The target is a B30.2/SPRY domain-containing protein from Archelosauria, and the sequence shown may be just one domain of it.

Target sequence: MAAQRLEVLSGRFVPQQRRFSSKDPLRRAASAPEPEAGWSLQTPYPPLAAHLLAVLRGSDSLRGYPKMKVYREKEDVILDPDTAHPSLTLSKDRRSMTATNTRLALANDPGRFDIYSCVLGSDGYTSGTHYWDVEVAGTGGWALGVTRESASRKGWFNFSPEQGTWAIQLSMGQYREVTAEWSPLDPPQGPSKIRVYLDYEGGVVCFYDADTMARIHTFTSSFKGKIYPFFWVWSVGTSLRLCPPATLQ

The binder is a nanobody, with this starting sequence: QVQLVESGGGLVQPGGSLRLSCAASGFTFDEYAMTWVRQAPGKGPEWIATILSTGSAKYADSTKGRFTISRDNAKNTLYLQMTSLKPEDTALYYCARLLGPGAPVGEYDYRGPGTQVTVSS

Predicted structure:
Amino acid sequence: MAAQRLEVLSGRFVPQQRRFSSKDPLRRAASAPEPEAGWSLQTPYPPLAAHLLAVLRGSDSLRGYPKMKVYREKEDVILDPDTAHPSLTLSKDRRSMTATNTRLALANDPGRFDIYSCVLGSDGYTSGTHYWDVEVAGTGGWALGVTRESASRKGWFNFSPEQGTWAIQLSMGQYREVTAEWSPLDPPQGPSKIRVYLDYEGGVVCFYDADTMARIHTFTSSFKGKIYPFFWVWSVGTSLRLCPPATLQ
Amino acid sequence: QVQLVESGGGLVQPGGSLRLSCAASGFTFDEYAMTWVRQAPGKGPEWIATILSTGSAKYADSTKGRFTISRDNAKNTLYLQMTSLKPEDTALYYCARLLGPGAPVGEYDYRGPGTQVTVSS
């Protein structure tokens, strides 16, 4: 039925068409020098340090892919309702977004998406390393990643790294890059939680299964200007949820 | 139960014109963006045009300037006006409902059975 359109429709015409793993999430314990060998057999909780060692040791670094630097706490990403497309419903805590088939009566502010059902995080970044986790529910109809402050928000345009957006998507069961080619991605299993990692100076956006830290995809680029967390949810009833840091309840 | 039923296809000579119609029922038509997609034998689906509930429309490069998408929300009907038809426009043409108001232009959840357009001498 709907599956046929996933493959070809993103071909040459381009607009915004529109391609795993498992392990425990990270914690802030990694902000200090790595606890080498300190995680002995007698340590009852070798949690974050062991996970960080697996990540740093290069489960992610085959063939020169950048490693995620995990010595920071997860960002507390909060959605900016002034950027949200009118068909998105945001939760009161500004951490959940749901696609609907009705439009809220919102002002068409300059920063609000008016065609594509997108919303941005409230804080953007111009330096450093940052990561956040997104819980994904339903069978898809979403994209997530980062976007440049100067990228288009109004009217018809394409989403791609060349246009200032670096994202992956799931639609109709198929993972893809958000690029002109809509190249397929093939994570081993469908992650329920995705980690987005930004290294501004290193020019890297990586996507991981937040439970296993298996790499889903990596973009490399030269970032300029402010880079925001980016979310796009279009299948009616589909939701994305930002996971707060463990130090927040 | 969403239903989309296309009509208006047929045999036409190169340079000719056709107007395709799509009758929609089983959902609130004026809340959804609608799209036309075609599929030639042995090829994958090709997106043609999308029109928002507001009337704003986008076209594929292959048919831009020759095809016009439009809608009549009072009649729950989507249209595709085709002009300057070429043999390579020969395909089965489907109307489809986008997954949501803000979806990528080629992402749909329902389509009709299609109507055949054949451009031949």
């Amino acid at each position: 039925m709907a599956a046929q359109r996933l493959e070809v429709l993103s071909g040459r015409f381009v607009p915004q068409q529109r391609r795993f793993s498992s392990k425990d999430p990270l914690r802030r314990a990694a902000s200090a020098p790595e606890p080498e060998a300190g995680w002995s057999l007698q340590t009852p909780y070798p949690p974050l340090a062991a996970h960080l060692l697996a990540v740093l040791r290069g489960s992610d670094s085959l063939r020169g892919y950048p490693k995620m630097k995990v010595y920071r706490e997860k960002e507390d990403v909060i959605l900016d309702p002034d950027t949200a497309h009118p068909s998105l419903t945001l939760s009161k805590d500004r951490r959940s977004m749901t696609a609907t088939n009705t439009r809220l009566a919102l002002a068409n502010d300059p920063g609000r998406f008016d065609i594509y059902s997108c919303v941005l995080g409230s804080d953007g970044y111009t330096s450093g390393t940052h990561y956040w986790d997104v819980e994904v529910a339903g069978t898809g109809g979403w994209a997530l990643g980062v976007t440049r402050e100067s990228a288009s928000r109004k009217g018809w345009f394409n989403f791609s790294p060349e246009q200032g957006t670096w994202a992956i998507q799931l639609s109709m069961g198929q993972y893809r890059e958000v690029t002109a080619e809509w190249s397929p991605l093939d994570p081993p299993q469908g992650p329920s939680k995705i980690r987005v990692y930004l290294d501004y100076e290193g020019g890297v956006v990586c996507f991981y299964d937040a439970d296993t830290m298996a790499r889903i995809h990596t973009f490399t680029s030269s970032f300029k200007g402010k880079i925001y967390p980016f979310f796009w949810v279009w299948s009616v009833g589909t939701s994305l949820r930002l996971c707060p840091p463990a130090t927040l309840q | 139960q969403v239903q989309l039923v296309e009509s208006g296809g047929g045999l036409v000579q190169p340079g000719g014109s056709l107007r395709l119609s799509c009758a929609a029922s089983g959902f609130t038509f004026d809340e959804y963006a609608m799209t036309w997609v075609r599929q030639a034998p042995g090829k994958g689906p090709e997106w043609i045009a999308t029109i928002l509930s507001t009337g704003s429309a986008k076209y594929a490069d292959s048919t831009k300037g020759r095809f016009t998408i439009s809608r009549d929300n009072a009649k729950n009907t989507l249209y595709l006006q085709m002009t300057s038809l070429k043999p390579e426009d020969t395909a089965l043409y489907y109307c489809a409902r986008l997954l949501g108001p803000g979806a990528p232009v080629g992402e749909y959840d329902y389509r009709g059975p299609g109507t055949q357009v054949t451009v031949s001498s």

The target's site is built mostly from loops, which carry the aromatic residues Y116, W156, W182 and W234 alongside the polar S87, N101, R103 and S117. Strands contribute Q169, S171 and W232. The starting nanobody meets this surface mainly through two of its binding loops: CDR2 lies against target W156, and CDR3 runs from target N101 to W182.

All structures and binding effects here are computed, not measured in a laboratory.

## Mutant 1: A57F

Swapping in A57F in CDR2 is predicted to make a much weaker binder. The alanine only grazes target W156, and with phenylalanine the nanobody cannot be placed reliably. There may be too little room for a ring. The starting design stays.

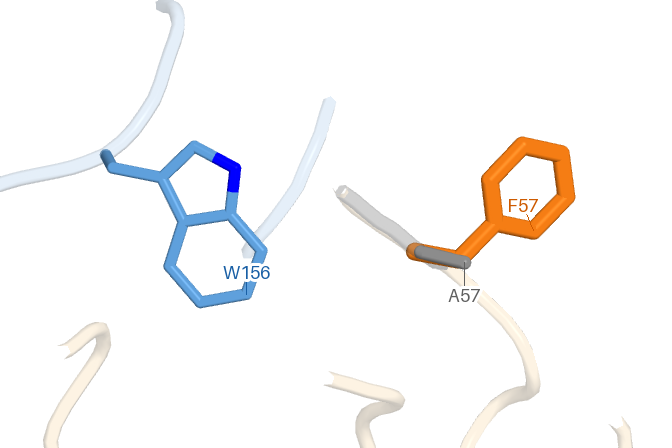
A57F near target W156, with the old binder laid onto the new pose, the old side chain gray, the new orange and the target blue. These views use one predicted model apiece and draw its polar contacts as dashes; the text follows the consensus of the predictions, so the two can differ.

## Mutant 2: E31N, K58I, Y108L

The combination of E31N, K58I and Y108L is a heavy loser for predicted binding. Originally, E31 in CDR1 brushes target N101, K58 in CDR2 rests against target W156, and Y108 in CDR3 meets target L9. The mutant has no dependable pose, so the contacts cannot explain the loss, and it is set aside.

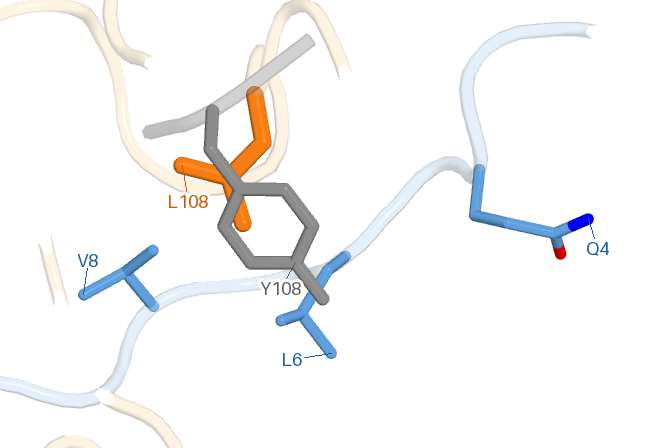
Y108L near target Q4, L6 and V8, with the old binder overlaid on the new pose.

## Mutant 3: L99S

Against the best design so far, L99S in CDR3 likely wins on predicted binding by a wide margin. Leucine leans on target W234, whereas serine only skims W234, S235 and V236. The pose shifts, and binder P104 leaves target W182. The contacts offer no obvious gain, but a small polar side chain may let CDR3 settle more comfortably beside this target loop. L99S is carried forward.

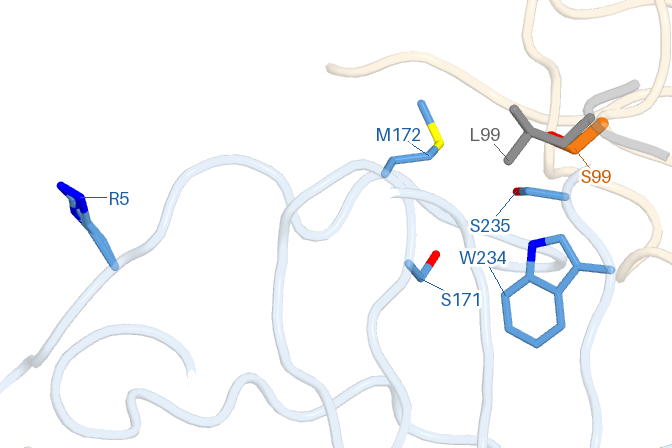
L99S among target R5, S171, M172, W234 and S235.

## Mutant 4: S56G, S99H, P101D

Introducing S56G, S99H and P101D is expected to weaken binding greatly. These substitutions remove the hydroxyl of a serine hydrogen-bonded to target W156, restore bulk near target W234, and replace a proline lying against target S87 and N101. No reliable pose emerges, and the effects cannot be separated. None is kept.

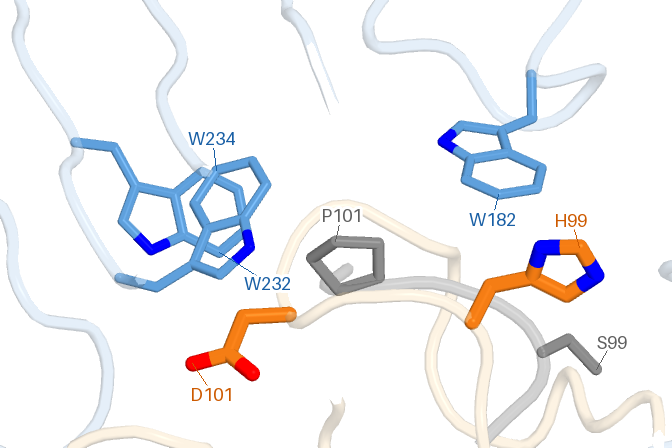
P101D and S99H with target W182, W232 and W234, the old binder overlaid on the new pose.

## Mutant 5: G102S

G102S in CDR3 counts as a large loss for predicted binding. The glycine backbone hydrogen-bonds to target S117, including its backbone, and to target W232. Serine instead bonds to the backbone of target I115 and presses against Y116 and S117. Hydrogen bonds gained elsewhere in the shifted pose do not compensate. Glycine, which stays, probably permits a close approach that even a small side chain obstructs.

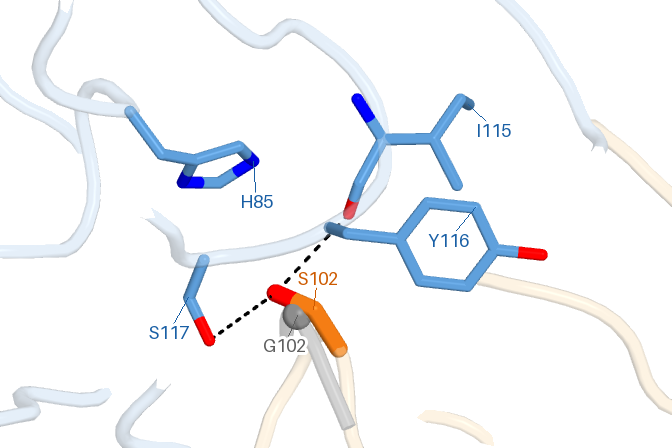
G102S beside target H85, I115, Y116 and S117.

## Mutant 6: G100A, A103L, Y108W

Compared with the best design so far, G100A, A103L and Y108W together likely lose heavily on modelled binding. Binder positions 100 and 103 both give up contact with target W234. Position 108, which only brushed target M172, now sits against target Y116, W156 and W232 in a different pose. The added bulk may collectively displace CDR3, and the mutant is dropped.

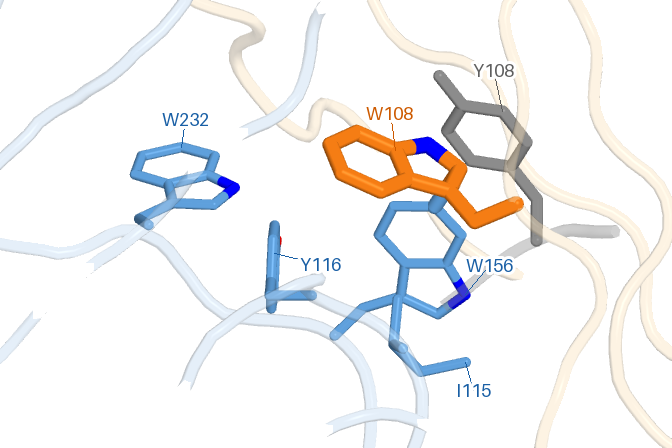
Y108W with target I115, Y116, W156 and W232, the old binder overlaid on the new pose.

## Mutant 7: G106H

Swapping in G106H in CDR3 is predicted to give a stronger binder. This glycine has no lasting contact with the target, while histidine reaches target W182. The pose shifts, and binder S99 settles against target S235. A histidine ring suits the flat face of a tryptophan, which plausibly explains the gain. G106H joins L99S.

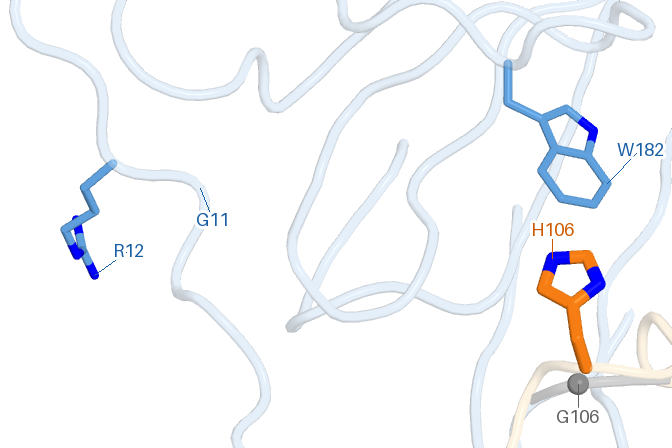
G106H near target G11, R12 and W182.

## Mutant 8: E31R, G102V, Y108F

The set E31R, G102V and Y108F is a major loser for computed binding. Beforehand, binder E31 hydrogen-bonds to target N101, G102 bonds to target S117 and W232, and Y108 touches target L6. Afterward, the pose is uncertain. Branched valine in place of glycine is a reasonable suspect given G102S, although this mutant does not isolate it. All three are discarded.

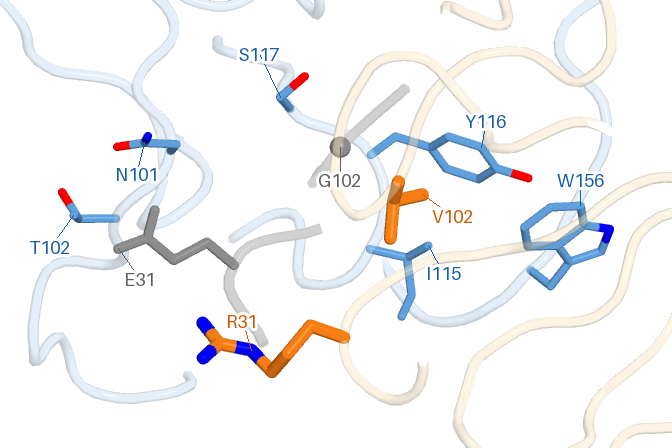
G102V and E31R with target N101, T102, I115, Y116, S117 and W156.

## Mutant 9: G102W

Against the best design so far, G102W likely loses by a wide margin on predicted binding. Tryptophan contacts target H85, S87, R103 and S117 and hydrogen-bonds to S87. Yet the glycine's backbone bonds vanish as the pose shifts, as does the one between binder S99 and target V236. Extra side-chain contact apparently cannot replace this backbone pairing, so glycine remains.

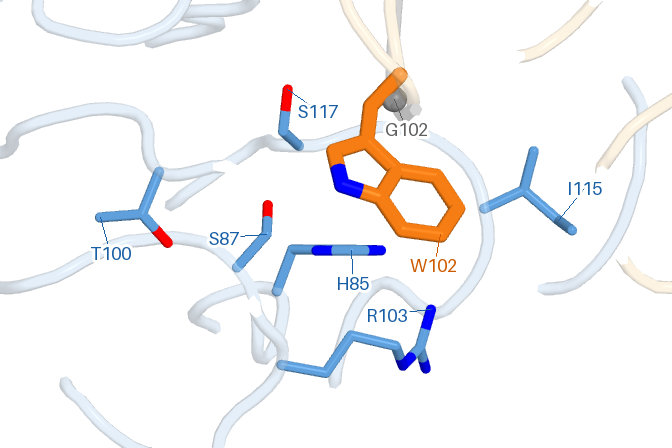
G102W among target H85, S87, R103 and S117, with the old binder overlaid on the new pose.

## Mutant 10: P104A, Y108W, Y110M

Making the CDR3 substitutions P104A, Y108W and Y110M is expected to leave a weaker binder. In a different pose, binder position 104 trades target W232 and W234 for W182, and position 110 loses target A3 and R5. The new W108 touches target F13 and hydrogen-bonds to the backbone of Q4. No single cause can be assigned, and none is retained.

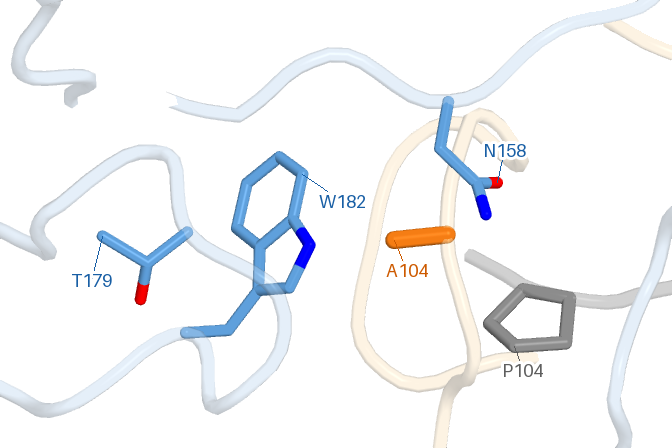
P104A near target N158, T179 and W182, with the old binder overlaid on the new pose.

## Mutant 11: A103Y

A103Y in CDR3 is a severe setback for predicted binding. Alanine fits against target W234, whereas tyrosine meets target Y116 with the nanobody docked differently. Leucine here also accompanied a changed pose in mutant 6, suggesting that the space suits only a small side chain. Alanine stays.

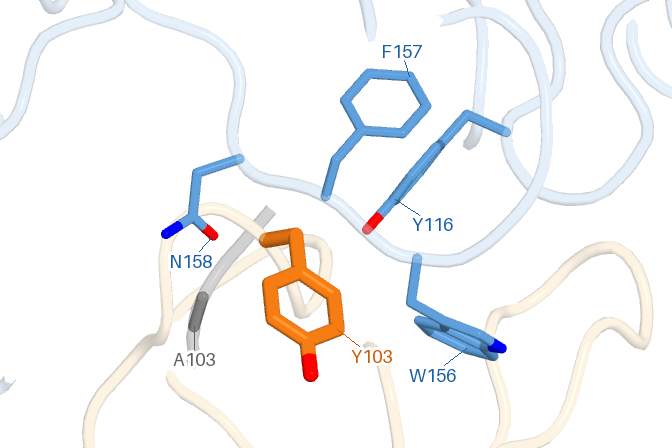
A103Y with target Y116, W156, F157 and N158, the old binder overlaid on the new pose.

## Mutant 12: G102N, A103P, P104V

Relative to the best design so far, G102N, A103P and P104V likely lose heavily on computed binding. The original segment hydrogen-bonds to target S117 and W232 and lies against W234. Its replacement sits near target W156 and N158 in another pose. Changing three consecutive residues, including moving a proline, probably reshapes the loop. The original segment is kept.

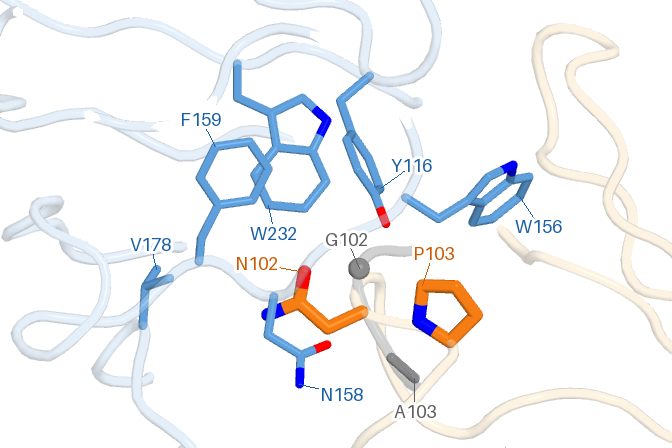
G102N and A103P near target W156, N158, F159 and W232, with the old binder overlaid on the new pose.

## Mutant 13: A57T

Swapping in A57T is predicted to leave an about equally good binder. Both residues hydrogen-bond to target W156 through the backbone, which may explain why a modest side-chain change is tolerated where bulky phenylalanine is not. A57T is not carried forward.

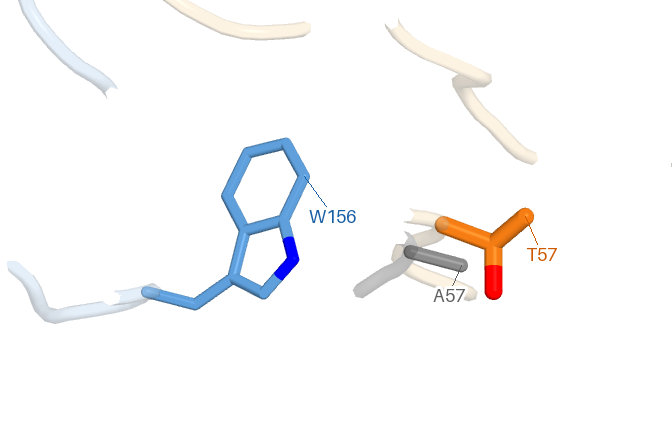
A57T beside target W156.

## Mutant 14: Y110V

Y110V in CDR3 is roughly neutral for predicted binding. Tyrosine touches target A3 and R5 and hydrogen-bonds to R5, while valine makes no persistent contact in the shifted pose. These interactions with the target's N-terminal stretch therefore seem to contribute little. Tyrosine is retained.

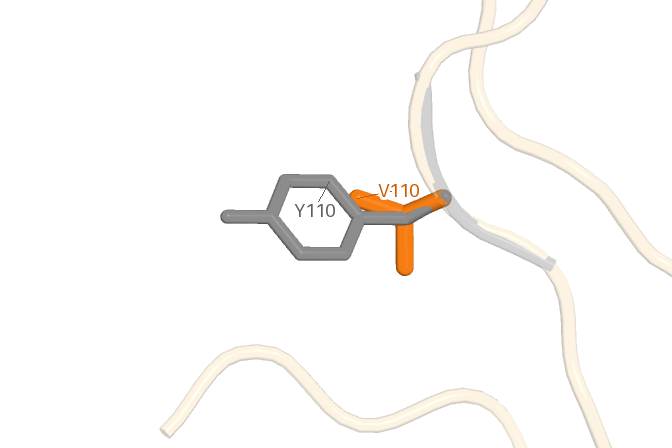
Y110V with the old binder overlaid on the new pose and no target residue close enough to draw.

## Mutant 15: P104N

Against the best design so far, P104N likely suffers a large loss in modelled binding. Proline nestles against target W232 and W234. Asparagine, in a different pose, hydrogen-bonds to target N158, F159 and T179 and touches W182. Proline's rigid, nonpolar ring probably both shapes CDR3 and complements the tryptophans, consistent with the losses in mutants carrying alanine or valine here. Proline stays.

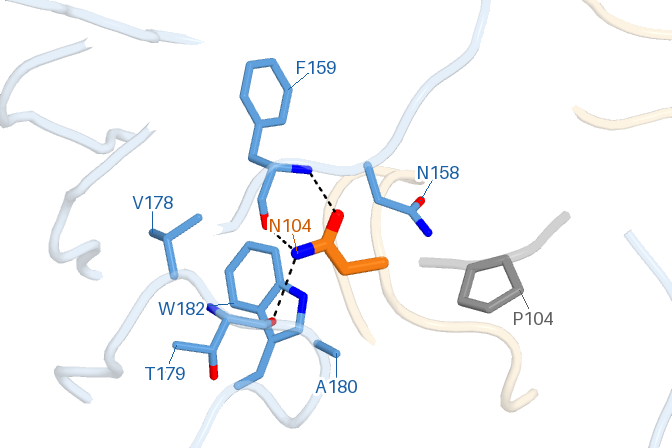
P104N among target N158, F159, T179 and W182, with the old binder overlaid on the new pose.

## Mutant 16: A33G, K58N, P101D

Introducing A33G, K58N and P101D is predicted to strengthen binding. Binder position 33 in CDR1 has no stable target contact before or after. N58 stays against target W156 but lacks the lysine's hydrogen bond to target N158. D101 exchanges the proline's contacts with target S87, T100 and N101 for a salt bridge to target R103. Binder T54 also reaches that arginine, and P104 regains target W182.

The charge pairing is an attractive explanation, but no mutant isolates it, and P101D also appears in the much poorer mutant 4. Any benefit may depend on the surrounding residues. All three substitutions are carried forward.

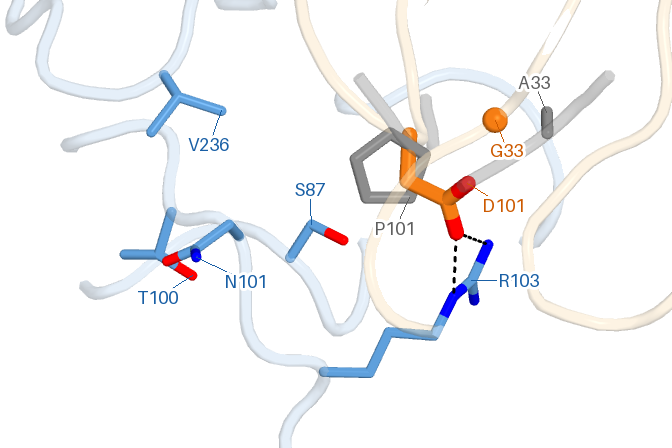
P101D and A33G with target S87, T100, N101, R103 and V236.

## Mutant 17: E31N, S56I, N58V

The trio E31N, S56I and N58V is a loser for predicted binding. Binder N31 still hydrogen-bonds to target N101, now to its backbone. I56 and V58 both touch target W156, but the hydrogen bonds to it from binder positions 56 and 57 disappear, and P104 leaves target W182. New contacts with target V236 and W234 do not offset this. W156 may need polar partners as well as nonpolar ones, and the mutant is not kept.

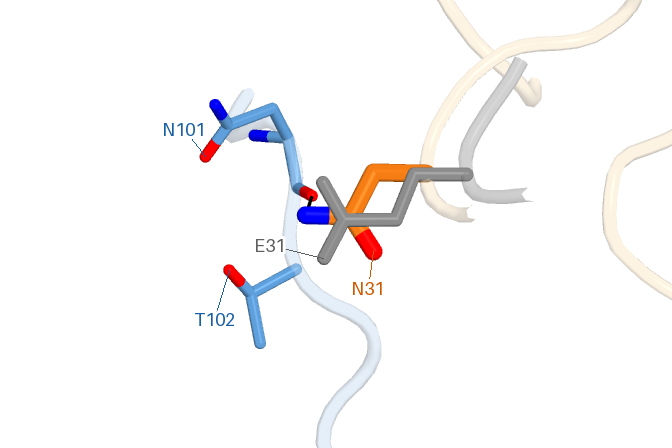
E31N beside target N101 and T102.

## What the target wants

The best design overall carries A33G, K58N, L99S, P101D and G106H. It has a confidently modelled interface and is predicted to bind far better than the start.

Final sequence: QVQLVESGGGLVQPGGSLRLSCAASGFTFDEYGMTWVRQAPGKGPEWIATILSTGSANYADSTKGRFTISRDNAKNTLYLQMTSLKPEDTALYYCARLSGDGAPVHEYDYRGPGTQVTVSS

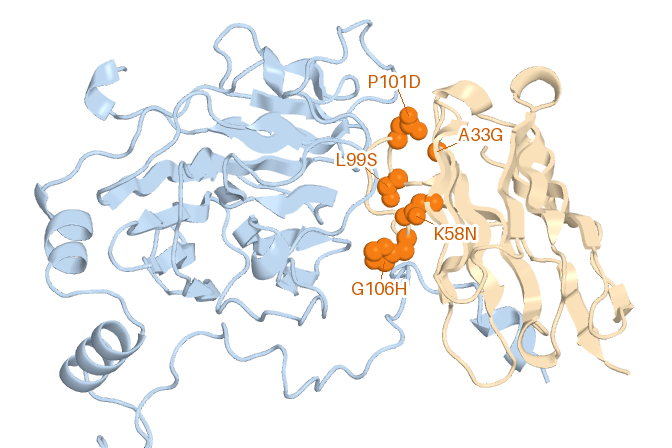
The final complex, with the target pale blue, the binder pale orange and side chains that differ from the start as orange spheres.

The predictions favor a compact CDR3 core: glycine at 102 for backbone bonds to target S117 and W232, alanine at 103 against target W234, and proline at 104 among the tryptophans. Around it, they favor small serine at 99 beside target S235 and V236, and histidine at 106 against target W182. Binder E107 hydrogen-bonds to target S171. Aspartate at 101 pairs with target R103, though it is supported only together with G33 and N58.

In CDR2, the favored design surrounds target W156 with nonpolar L52, polar S56 and N58, and a small residue at 57. In CDR1, E31 and Y32 meet target N101. Binder position 110 appears more forgiving. The predictions argue against any side chain at 102, bulk at 57 or 103, and replacing the proline at 104, even when the substitution makes new contacts of its own.